Interviewer: The target is a GFA family protein from Alphaproteobacteria, or possibly one domain of it: MMPQQQEVYMSDDTVTTGSCLCGNVRYEVTGDPMFAAHCCCTDCQKASGADHITLAFYQETQVAITGELAEYSVTADSGNTNTRIFCPKCGSRLFGRNSAREGVIGVQVGTLDNPKNIKPAAVVYTRNRRDWDVLDENLAAFEGAPPPG

The starting binder is an antibody Fv: VH: DVQLQESGPSLVKPSQTLSLTCSVTGDSIKNKLNSWIRKFPGNRLEYMGFVLGNFVIDYNPSLKSRISITRDTSKNQYYLDLNSVTTEDTATYYCANGPLKYWGQGTLVTVSA VL: DIVLTQSPATLSVTPGNSVSLSCRASQSVGDSLHWYQQKSHESPRLLIKYAKKLMSGIPSRFSGSGSGTDFTLSINSVETEDFGMYFCQQSFDYPYTFGGGTKLEIK

Here is the predicted structure of the unmutated complex.
């Protein structure tokens, strides 16, 4: 089931489905994410109403979306724009984009129907983690954003 | 249960590239920090850099463009390349996994003409 | 780079006595400060993460305290197996850095 030491693709790319609460927005993701992480930043907390969110990042070409979407964007002092994408009917937060990461879309893992193959590798913005929000201590932890590379 | 082992040359000539391999058993490297640390003569430790997945990389600015950390998840191995070495690069090199919880035994690399 | 200054450089102690090792950061690192032990011919071993959290399998005679810029590793009733090098390391900002170390040796 898991990729072995030599990545052997004997089967088709896995398709995983997701939706908003009301079903107005539906989507399909093909293949694995490039990266998945828990984010405890205060913007994610306020946008979701939860103590953290979990994002899986994909190439936009891996994600096929149907239904009406709404957006809310915040532009940082750097000029980069974070766009949070949600269902206008029920409010479910589904996706995110950052202008510094063209062609990449973040999927909020909580809207996937069966996310068994999503394995978060990190926790970011741990400086904003709520004391009661206990996350896997073995994950890589970053006080703020991961290094720019 | 998780074990790391460094391998590679023990002697490298100045101006050449130092290439080391970290072999990991007991857990997958795929979603873990894959780090390199070195210890100079005199017990000074330097965090050389890390990679996490295909997405997050950090290299110590002191090493600038000389360092490259890569990996092969099919072999459960990750690698250090350090270009243009000098005698100042003589050190014991360690690979480490996770948030520095598991360490290899270390390998001494001497840079000498 | 965040500089971590450890003192003293060498600490001689009779087994059974208690010691404290200091690590001072050049700027605040919050609680993102970790302690390692390295004995001769061994790899470093993580003792304490995030200033105060004792790792599983480490004896309870080890403890950590401090936040911000001033941190202390304490060993209550030093045992002969405790002699070796001790390093602090910060994970607050890049690049991550280590202190210069304290050698704990038998008096």
């Amino acid at each position: 089931m898991m990729p072995q030491q030599q990545e052997v693709y004997m089967s088709d790319d896995t398709v995983t489905t997701g939706s908003c609460l009301c079903g107005n927005v539906r989507y399909e993701v093909t293949g694995d994410p490039m990266f998945a992480a828990h984010c405890c930043c205060t913007d994610c907390q306020k946008a979701s109403g939860a103590d953290h969110i979990t994002l899986a990042f994909y190439q936009e070409t891996q994600v096929a979306i149907t239904g009406e979407l709404a957006e809310y964007s915040v532009t940082a002092d750097s000029g980069n724009t974070n766009t949070r994408i949600f269902c206008p009917k029920c409010g479910s937060r589904l996706f995110g984009r950052n202008s510094a990461r063209e062609g990449v879309i973040g999927v909020q893992v909580g809207t996937l129907d069966n996310p068994k193959n999503i394995k978060p590798a990190a926790v970011v913005y741990t400086r904003n983690r709520r004391d009661w929000d206990v996350l896997d201590e073995n994950l890589a932890a970053f006080e703020g954003a991961p290094p720019p590379g | 249960d998780v074990q790391l082992q460094e391998s590679g040359p023990s002697l490298v000539k100045p101006s050449q590239t130092l290439s080391l391999t970290c072999s990991v058993t007991g857990d997958s490297i795929k979603n873990k920090l894959n780090s390199w640390i070195r210890k100079f003569p005199g017990n000074r430790l330097e965090y050389m850099g890390f990679v996490l997945g295909n997405f997050v990389i950090d290299y110590n600015p002191s090493l600038k463009s000389r360092i490259s950390i890569t990996r092969d998840t099919s072999k459960n191995q990750y690698y250090l390349d350090l270009n243009s070495v000098t005698t100042e690069d003589t050190a014991t090199y360690y690979c480490a996994n996770g948030p520095l919880k598991y360490w290899g035994q270390g390998t001494l690399v001497t840079v000498s003409a | 780079d965040i500089v971590l200054t450890q003192s003293p450089a060498t600490l001689s102690v009779t087994p059974g006595n208690s010691v404290s090792l200091s690590c001072r950061a050049s700027q605040s690192v919050g609680d993102s400060l970790h302690w390692y032990q390295q004995k001769s011919h061994e790899s470093p071993r993580l003792l304490i993460k995030y200033a105060k959290k004792l790792m599983s399998g480490i004896p309870s005679r080890f403890s950590g305290s401090g936040s911000g810029t001033d941190f202390t590793l304490s060993i209550n009733s030093v045992e002969t197996e405790d002699f070796g090098m001790y390093f602090c390391q910060q994970s607050f900002d890049y690049p991550y850095t280590f202190g210069g170390g304290t050698k704990l040796e038998i008096k």

Where do they meet?

Designer: H: and L: mark the antibody's heavy and light chains, target residues have no prefix, and numbering is sequential along each chain. CDR-H2 covers a hydrophobic patch of M34, F35, F142, P146 and P147, while the light chain reaches acidic E137 and E143. Every structure and every effect on binding here comes from computation, with no experiment behind it.

Interviewer: What does H:N31E+H:K101H+L:Y96L do?

Designer: H:N31 rests on A121, H:K101 grazes N138, and L:Y96 brushes A141 and F142. Predicted affinity is far lower. No reliable pose emerges, so the cause stays open.

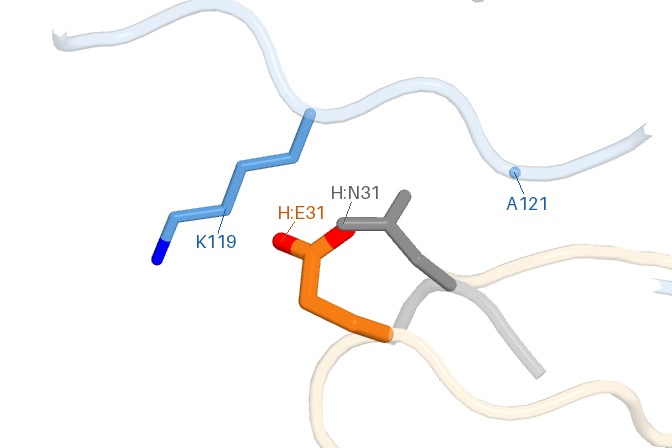
H:N31E beside target K119 and A121, with the old side chain gray, the new one orange and target residues blue. These views use one predicted model apiece and draw its polar contacts as dashes; only those that persist from model to model count as bonds in the text.

Interviewer: And H:L33V+H:I57V+L:K49F+L:Y94H?

Designer: H:L33 meets A140, H:I57 skims P147 and G149, and L:K49 forms a salt bridge with E137. L:Y94 lies against F142, P146 and P147 and hydrogen-bonds to A145's backbone. Predicted binding is greatly reduced, and placement is uncertain. Phenylalanine cannot form that salt bridge, which may contribute.

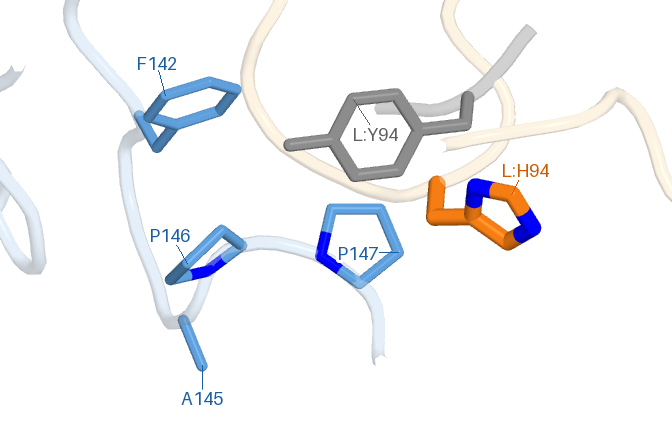
L:Y94H with target F142, A145, P146 and P147.

Interviewer: How about H:L52I+H:P99A+L:S32T?

Designer: H:L52 nestles among F35, A121 and F142, H:P99 grazes N138, and L:S32 hydrogen-bonds to E143. These mutations are predicted to diminish binding sharply, leaving no trustworthy pose. Isoleucine and threonine branch next to the backbone and might crowd their neighbors.

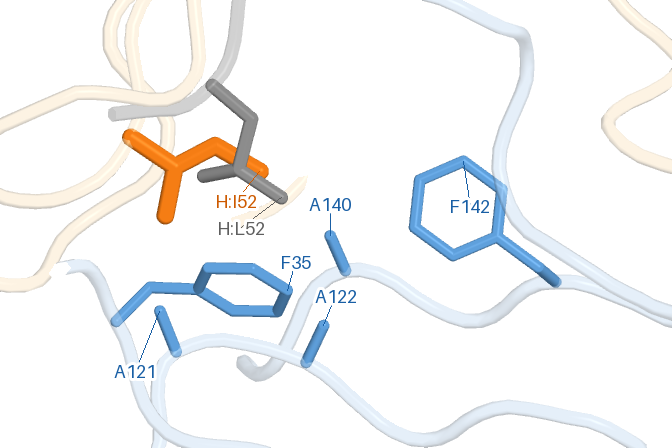
H:L52I among target F35, A121, A122, A140 and F142.

Interviewer: What happens with H:K30I+H:L52Y+L:Y50L?

Designer: Besides H:L52 in its hydrophobic niche, this changes H:K30, which has no stable partner, and L:Y50, which brushes A141. Predicted affinity is much lower. The binder cannot be placed reliably; tyrosine may be too bulky for the niche.

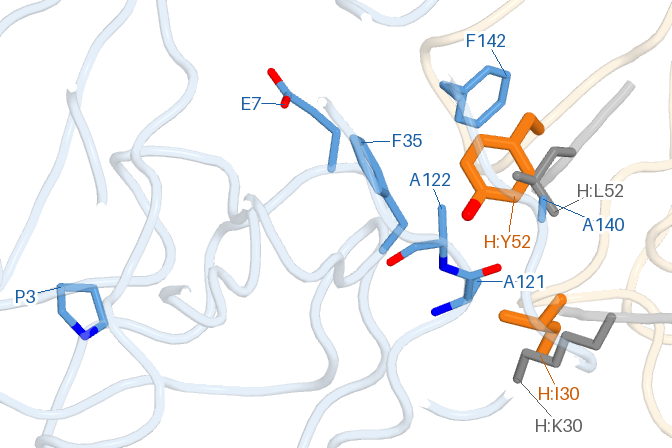
H:L52Y and H:K30I with target residues including E7, F35, A121 and F142.

Interviewer: And H:L52I+H:D58E+L:F92Y?

Designer: H:L52 again sits among F35, A121 and F142, while H:D58 touches P147 and L:F92 touches E143. Predicted binding is strongly reduced. H:E58 and L:Y92 keep those partners and H:K30 gains a salt bridge with D32, but H:I52 and H:N31 both lose A121. Leucine's shape may fit better, though this design doesn't isolate it.

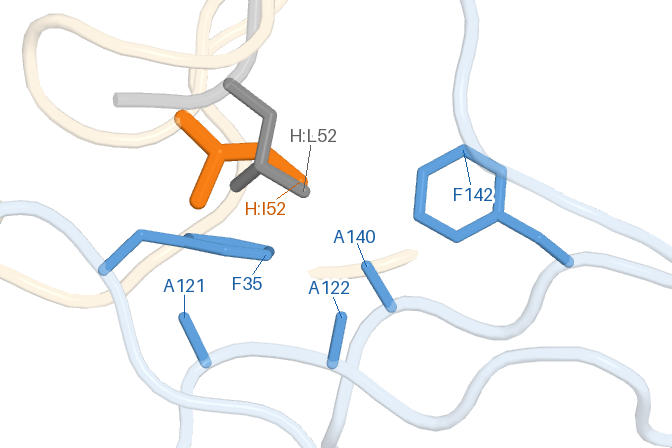
H:L52I with target F35, A121, A122, A140 and F142.

Interviewer: What about H:N31Q+H:F50Y+H:F55V?

Designer: H:N31 contacts A121, H:F50 lies against F142 and P147, and H:F55 covers M34 and F35. Predicted affinity is far lower, with no dependable pose. An added hydroxyl or a shrunken side chain could disturb the hydrophobic packing.

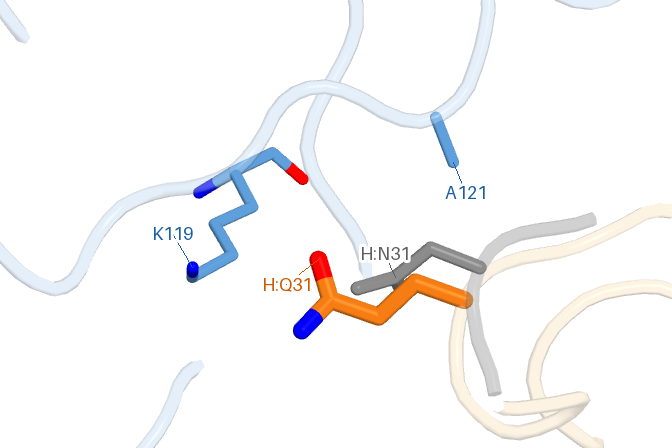
H:N31Q, laid onto the earlier design's pose, near target K119 and A121.

Interviewer: How does H:G53S+H:N54I+L:Y94L fare?

Designer: H:G53 and H:N54 have no lasting contacts, whereas L:Y94 engages F142 and the A145–P147 stretch. Predicted binding is improved, making this the best design so far. The pose shifts: H:S53 meets F35, H:I54 meets E7, and L:L94 retains P147. H:F55 leaves F35 but forms a backbone hydrogen bond with G149, which H:I57 now rests on. L:K49 trades its E137 salt bridge for a hydrogen bond to N138, and L:S32 loses its bond to E143. Fuller engagement of CDR-H2 plausibly outweighs the losses.

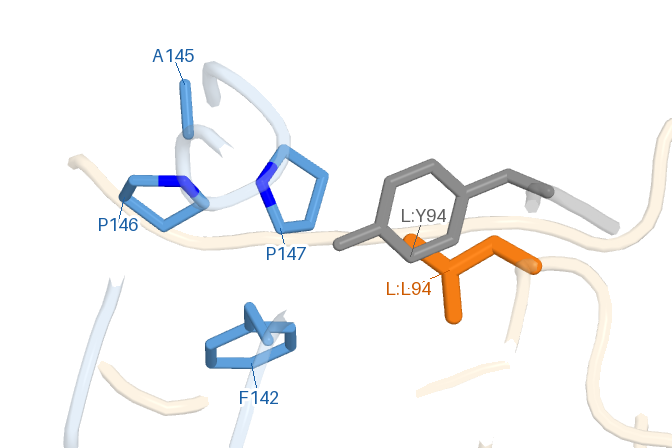
L:Y94L with target F142, A145, P146 and P147.

Interviewer: On that background, what does H:V51R+H:I57N+H:D58E do?

Designer: H:V51 grazes Q5, H:I57 rests on G149 and bonds backbone to backbone with P147, and H:D58 touches P147. The combination is predicted to diminish binding greatly. H:R51 finds no steady partner, H:N57 keeps G149 but loses the backbone bond, and L:Y50 leaves E137. H:E58 still touches P147. Replacing hydrophobic residues with polar ones may unsettle CDR-H2.

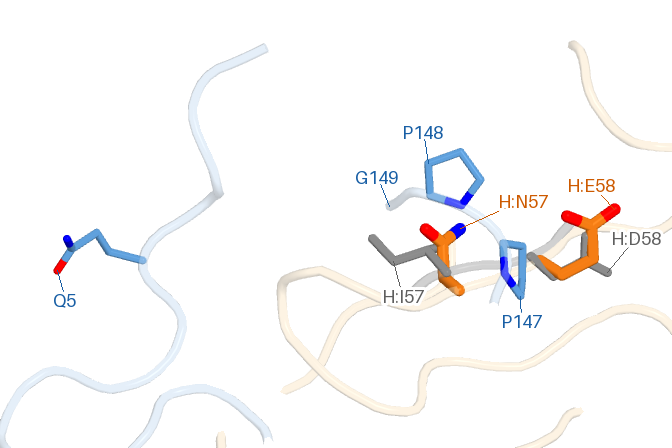
H:I57N and H:D58E near target Q5, P147, P148 and G149.

Interviewer: And H:S53G+H:I54E+H:I57T?

Designer: H:S53 contacts F35, H:I54 contacts E7, and H:I57 holds P147 and G149. Predicted affinity is lower. H:G53 only skims F35, H:E54 skims M34, and H:T57 skims P147 to G149. Looser packing is the likely cost, and E7 may repel the glutamate.

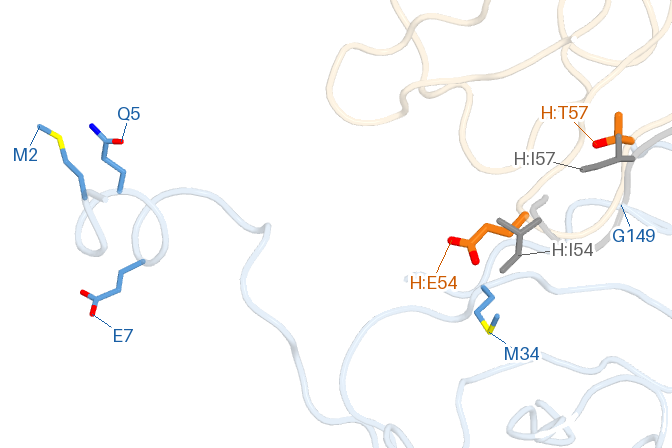
H:I57T and H:I54E with target M2, Q5, E7, M34 and G149.

Interviewer: What about H:K30H+H:I57P+L:L94I?

Designer: H:K30 brushes V8 and M10, while H:I57 and L:L94 both engage P147. Predicted binding is greatly reduced and the pose is unresolved. Proline lacks a backbone NH, so it may disrupt the pairing with P147.

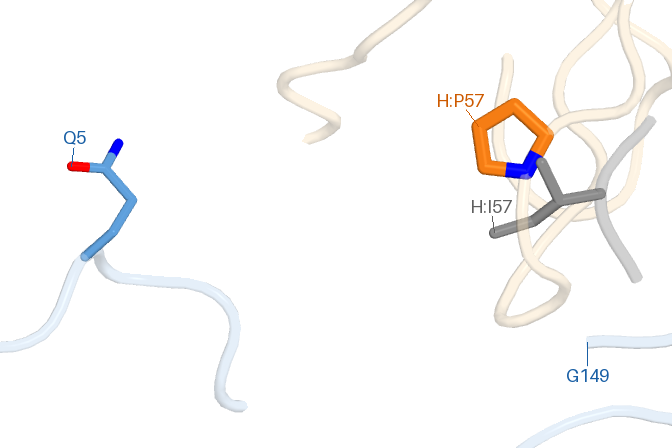
H:I57P near target Q5 and G149.

Interviewer: How does H:N31Y+H:L33M+H:F55L+L:F92Y turn out?

Designer: H:N31 touches A121, H:L33 only grazes A140 and F142, H:F55 lies against M34, R101 and V104, and L:F92 meets E143. This set is predicted to boost binding and becomes the best design so far. H:Y31 rests on K119, and H:M33 settles onto A140 and F142. H:L55 contacts M34 and F57, keeping the G149 backbone bond. L:Y92 stays on E143, and L:L94 gains F142. Methionine's reach and leucine's fit may tighten the hydrophobic interface, though the credit cannot be divided.

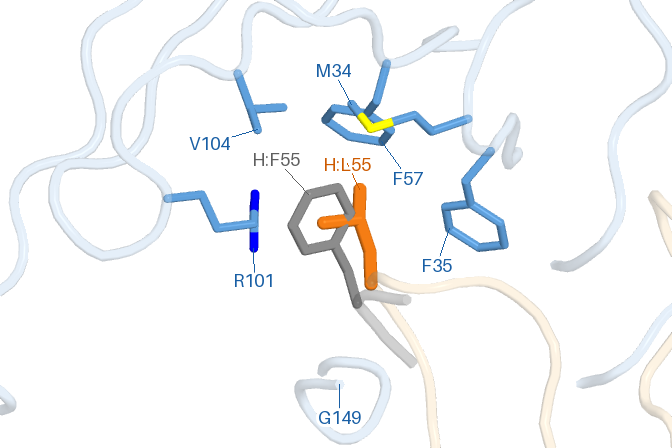
H:F55L with target M34, F35, F57, R101, V104 and G149.

Interviewer: And H:S53H+H:I57L+L:Y92E?

Designer: H:S53 sits on F35, H:I57 on G149 and L:Y92 on E143. Predicted affinity is much lower. Those contacts persist and others appear, including a hydrogen bond from H:H53 to M34's backbone. But L:E92 puts negative charge beside E143, H:M33 loses F142, H:L55 loses M34, and H:V56 loses P147. Repulsion and disturbed packing probably outweigh the gains.

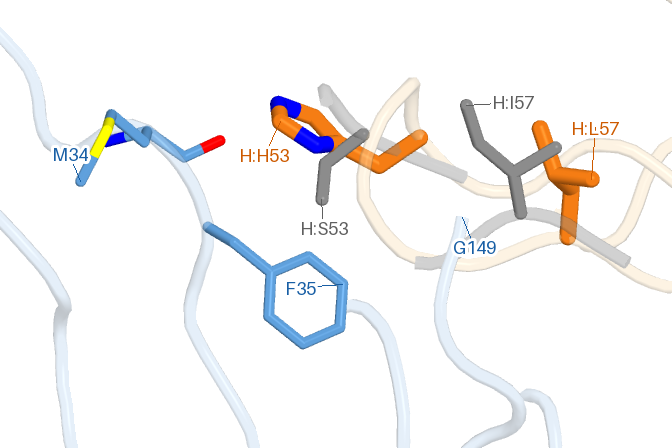
H:I57L and H:S53H with target M34, F35 and G149.

Interviewer: What does H:Y31F+H:L52Y+H:S53N+L:K49R do?

Designer: H:Y31 contacts K119, H:L52 fills its niche, H:S53 touches F35, and L:K49 hydrogen-bonds to N138. Predicted binding is sharply reduced, without a credible pose. H:L52Y has now accompanied a large loss on different backgrounds, consistent with limited room there.

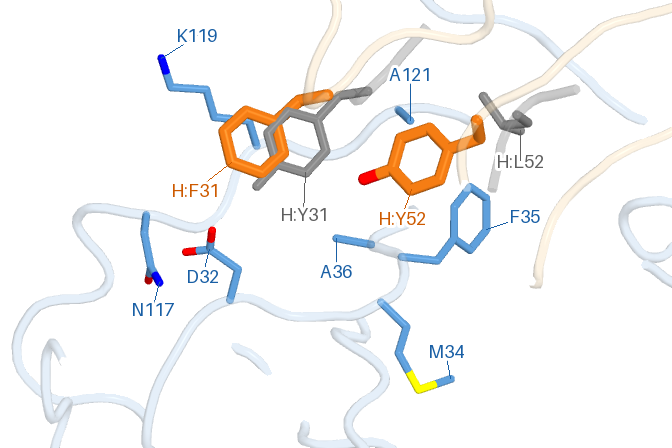
H:L52Y and H:Y31F with target residues including F35, N117, K119 and A121.

Interviewer: How about H:L55F+L:K49E+L:Y92R?

Designer: H:L55 meets M34 and F57, L:K49 bonds to N138, and L:Y92 lies on E143. Predicted affinity is far lower. H:F55 exchanges F57 for R101 and V104, L:R92 forms a salt bridge with E143, and L:E49 sits near the like-charged E137. Phenylalanine at H:55 was tolerated earlier, so the charge reversal is a reasonable suspect.

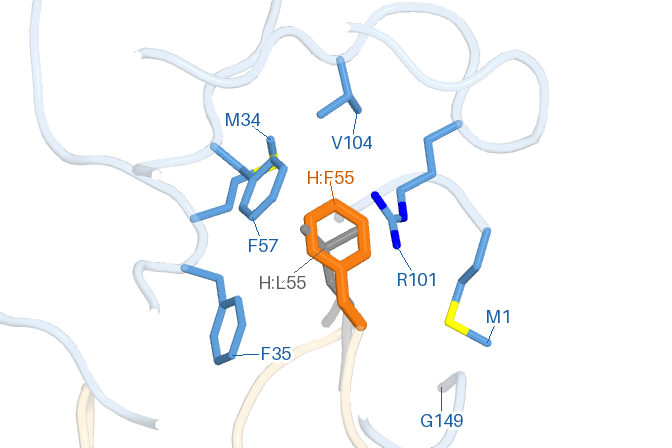
H:L55F with target residues including M34, F57, R101, V104 and G149.

Interviewer: And H:D27W+H:Y31N+H:G98Q?

Designer: H:D27 has no steady partner, H:Y31 rests on K119, and H:G98 grazes N138. Predicted binding is essentially unchanged, so these are not carried forward. H:W27 stays unengaged, H:N31 returns to A121, and H:Q98 hydrogen-bonds to N138. Either these positions are tolerant or their effects cancel.

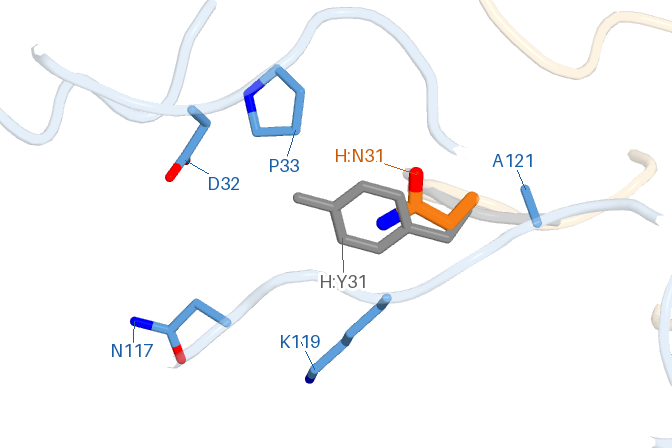
H:Y31N with target D32, P33, N117, K119 and A121.

Interviewer: What happens with H:S53N+H:I57V+L:Y92T?

Designer: The original residues contact F35, G149 and E143, respectively. The mutations are predicted to diminish binding substantially. H:N53 and L:T92 keep their partners, but H:V57 only brushes P147 and G149, and H:M33 loses F142. Thinner hydrophobic packing may be responsible.

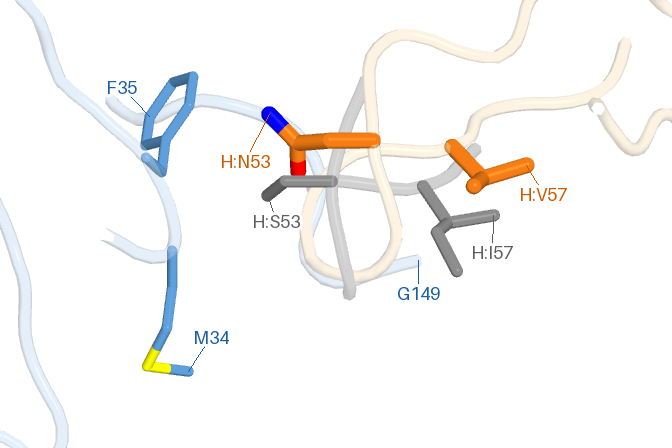
H:I57V and H:S53N with target M34, F35 and G149.

Interviewer: And H:L100M+L:D31K+L:M55E?

Designer: None of these residues holds a steady target contact. Predicted affinity is higher, and this becomes the best design so far. The replacements make no steady contacts either, and L:L94 loses F142, so contacts don't explain the gain. L:D31 lay near E143 in the starting design, so lysine might offer more favorable charge at a distance.

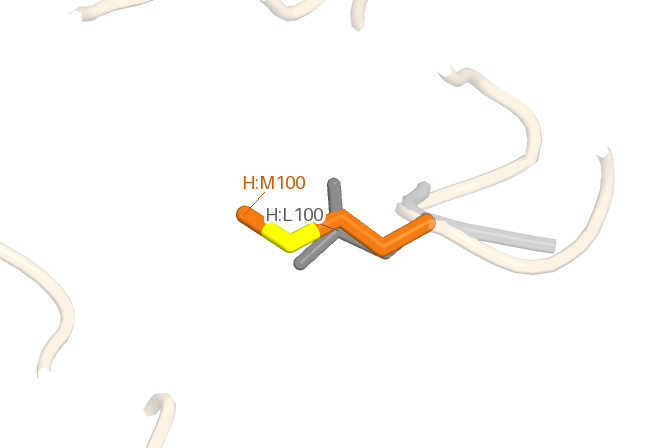
H:L100M, with no target residue close enough to draw.

Interviewer: Which design is best overall?

Designer: That last one. It carries H:N31Y+H:L33M+H:G53S+H:N54I+H:F55L+H:L100M and L:D31K+L:M55E+L:F92Y+L:Y94L, and its predicted affinity is far higher than the start's, with a confidently modelled interface.

Its sequence is: VH: DVQLQESGPSLVKPSQTLSLTCSVTGDSIKYKMNSWIRKFPGNRLEYMGFVLSILVIDYNPSLKSRISITRDTSKNQYYLDLNSVTTEDTATYYCANGPMKYWGQGTLVTVSA VL: DIVLTQSPATLSVTPGNSVSLSCRASQSVGKSLHWYQQKSHESPRLLIKYAKKLESGIPSRFSGSGSGTDFTLSINSVETEDFGMYFCQQSYDLPYTFGGGTKLEIK

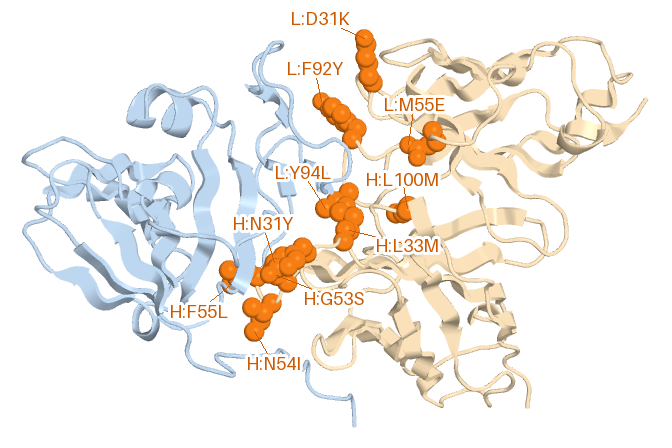
The final complex, with the target pale blue, the binder pale orange and side chains that differ from the start as orange spheres.

Interviewer: So what does this target want from a binder?

Designer: The predictions favor hydrophobic coverage, mostly from CDR-H2: H:L52 among F35, A121 and F142, H:F50 on F142 and P147, H:V56 on F35 and the prolines, and H:I54 and H:L55 on M34. Small H:S53 fits against F35, H:M33 reaches A140 and F142, and L:L94 meets P147. H:I57 and the backbone of H:55 hold the target's tail at G149.

Around that center, they favor complementary charge: L:K49 and L:K53 pair with E137, H:K30 with D32, and framework H:R71 with E7. An aromatic residue at L:92 rests on E143.

They argue against acids at L:49 or L:92, bulkier residues at H:53, and replacing H:L52, H:I57 or L:K49. Mutations always came in groups, so these single-position preferences remain inferences.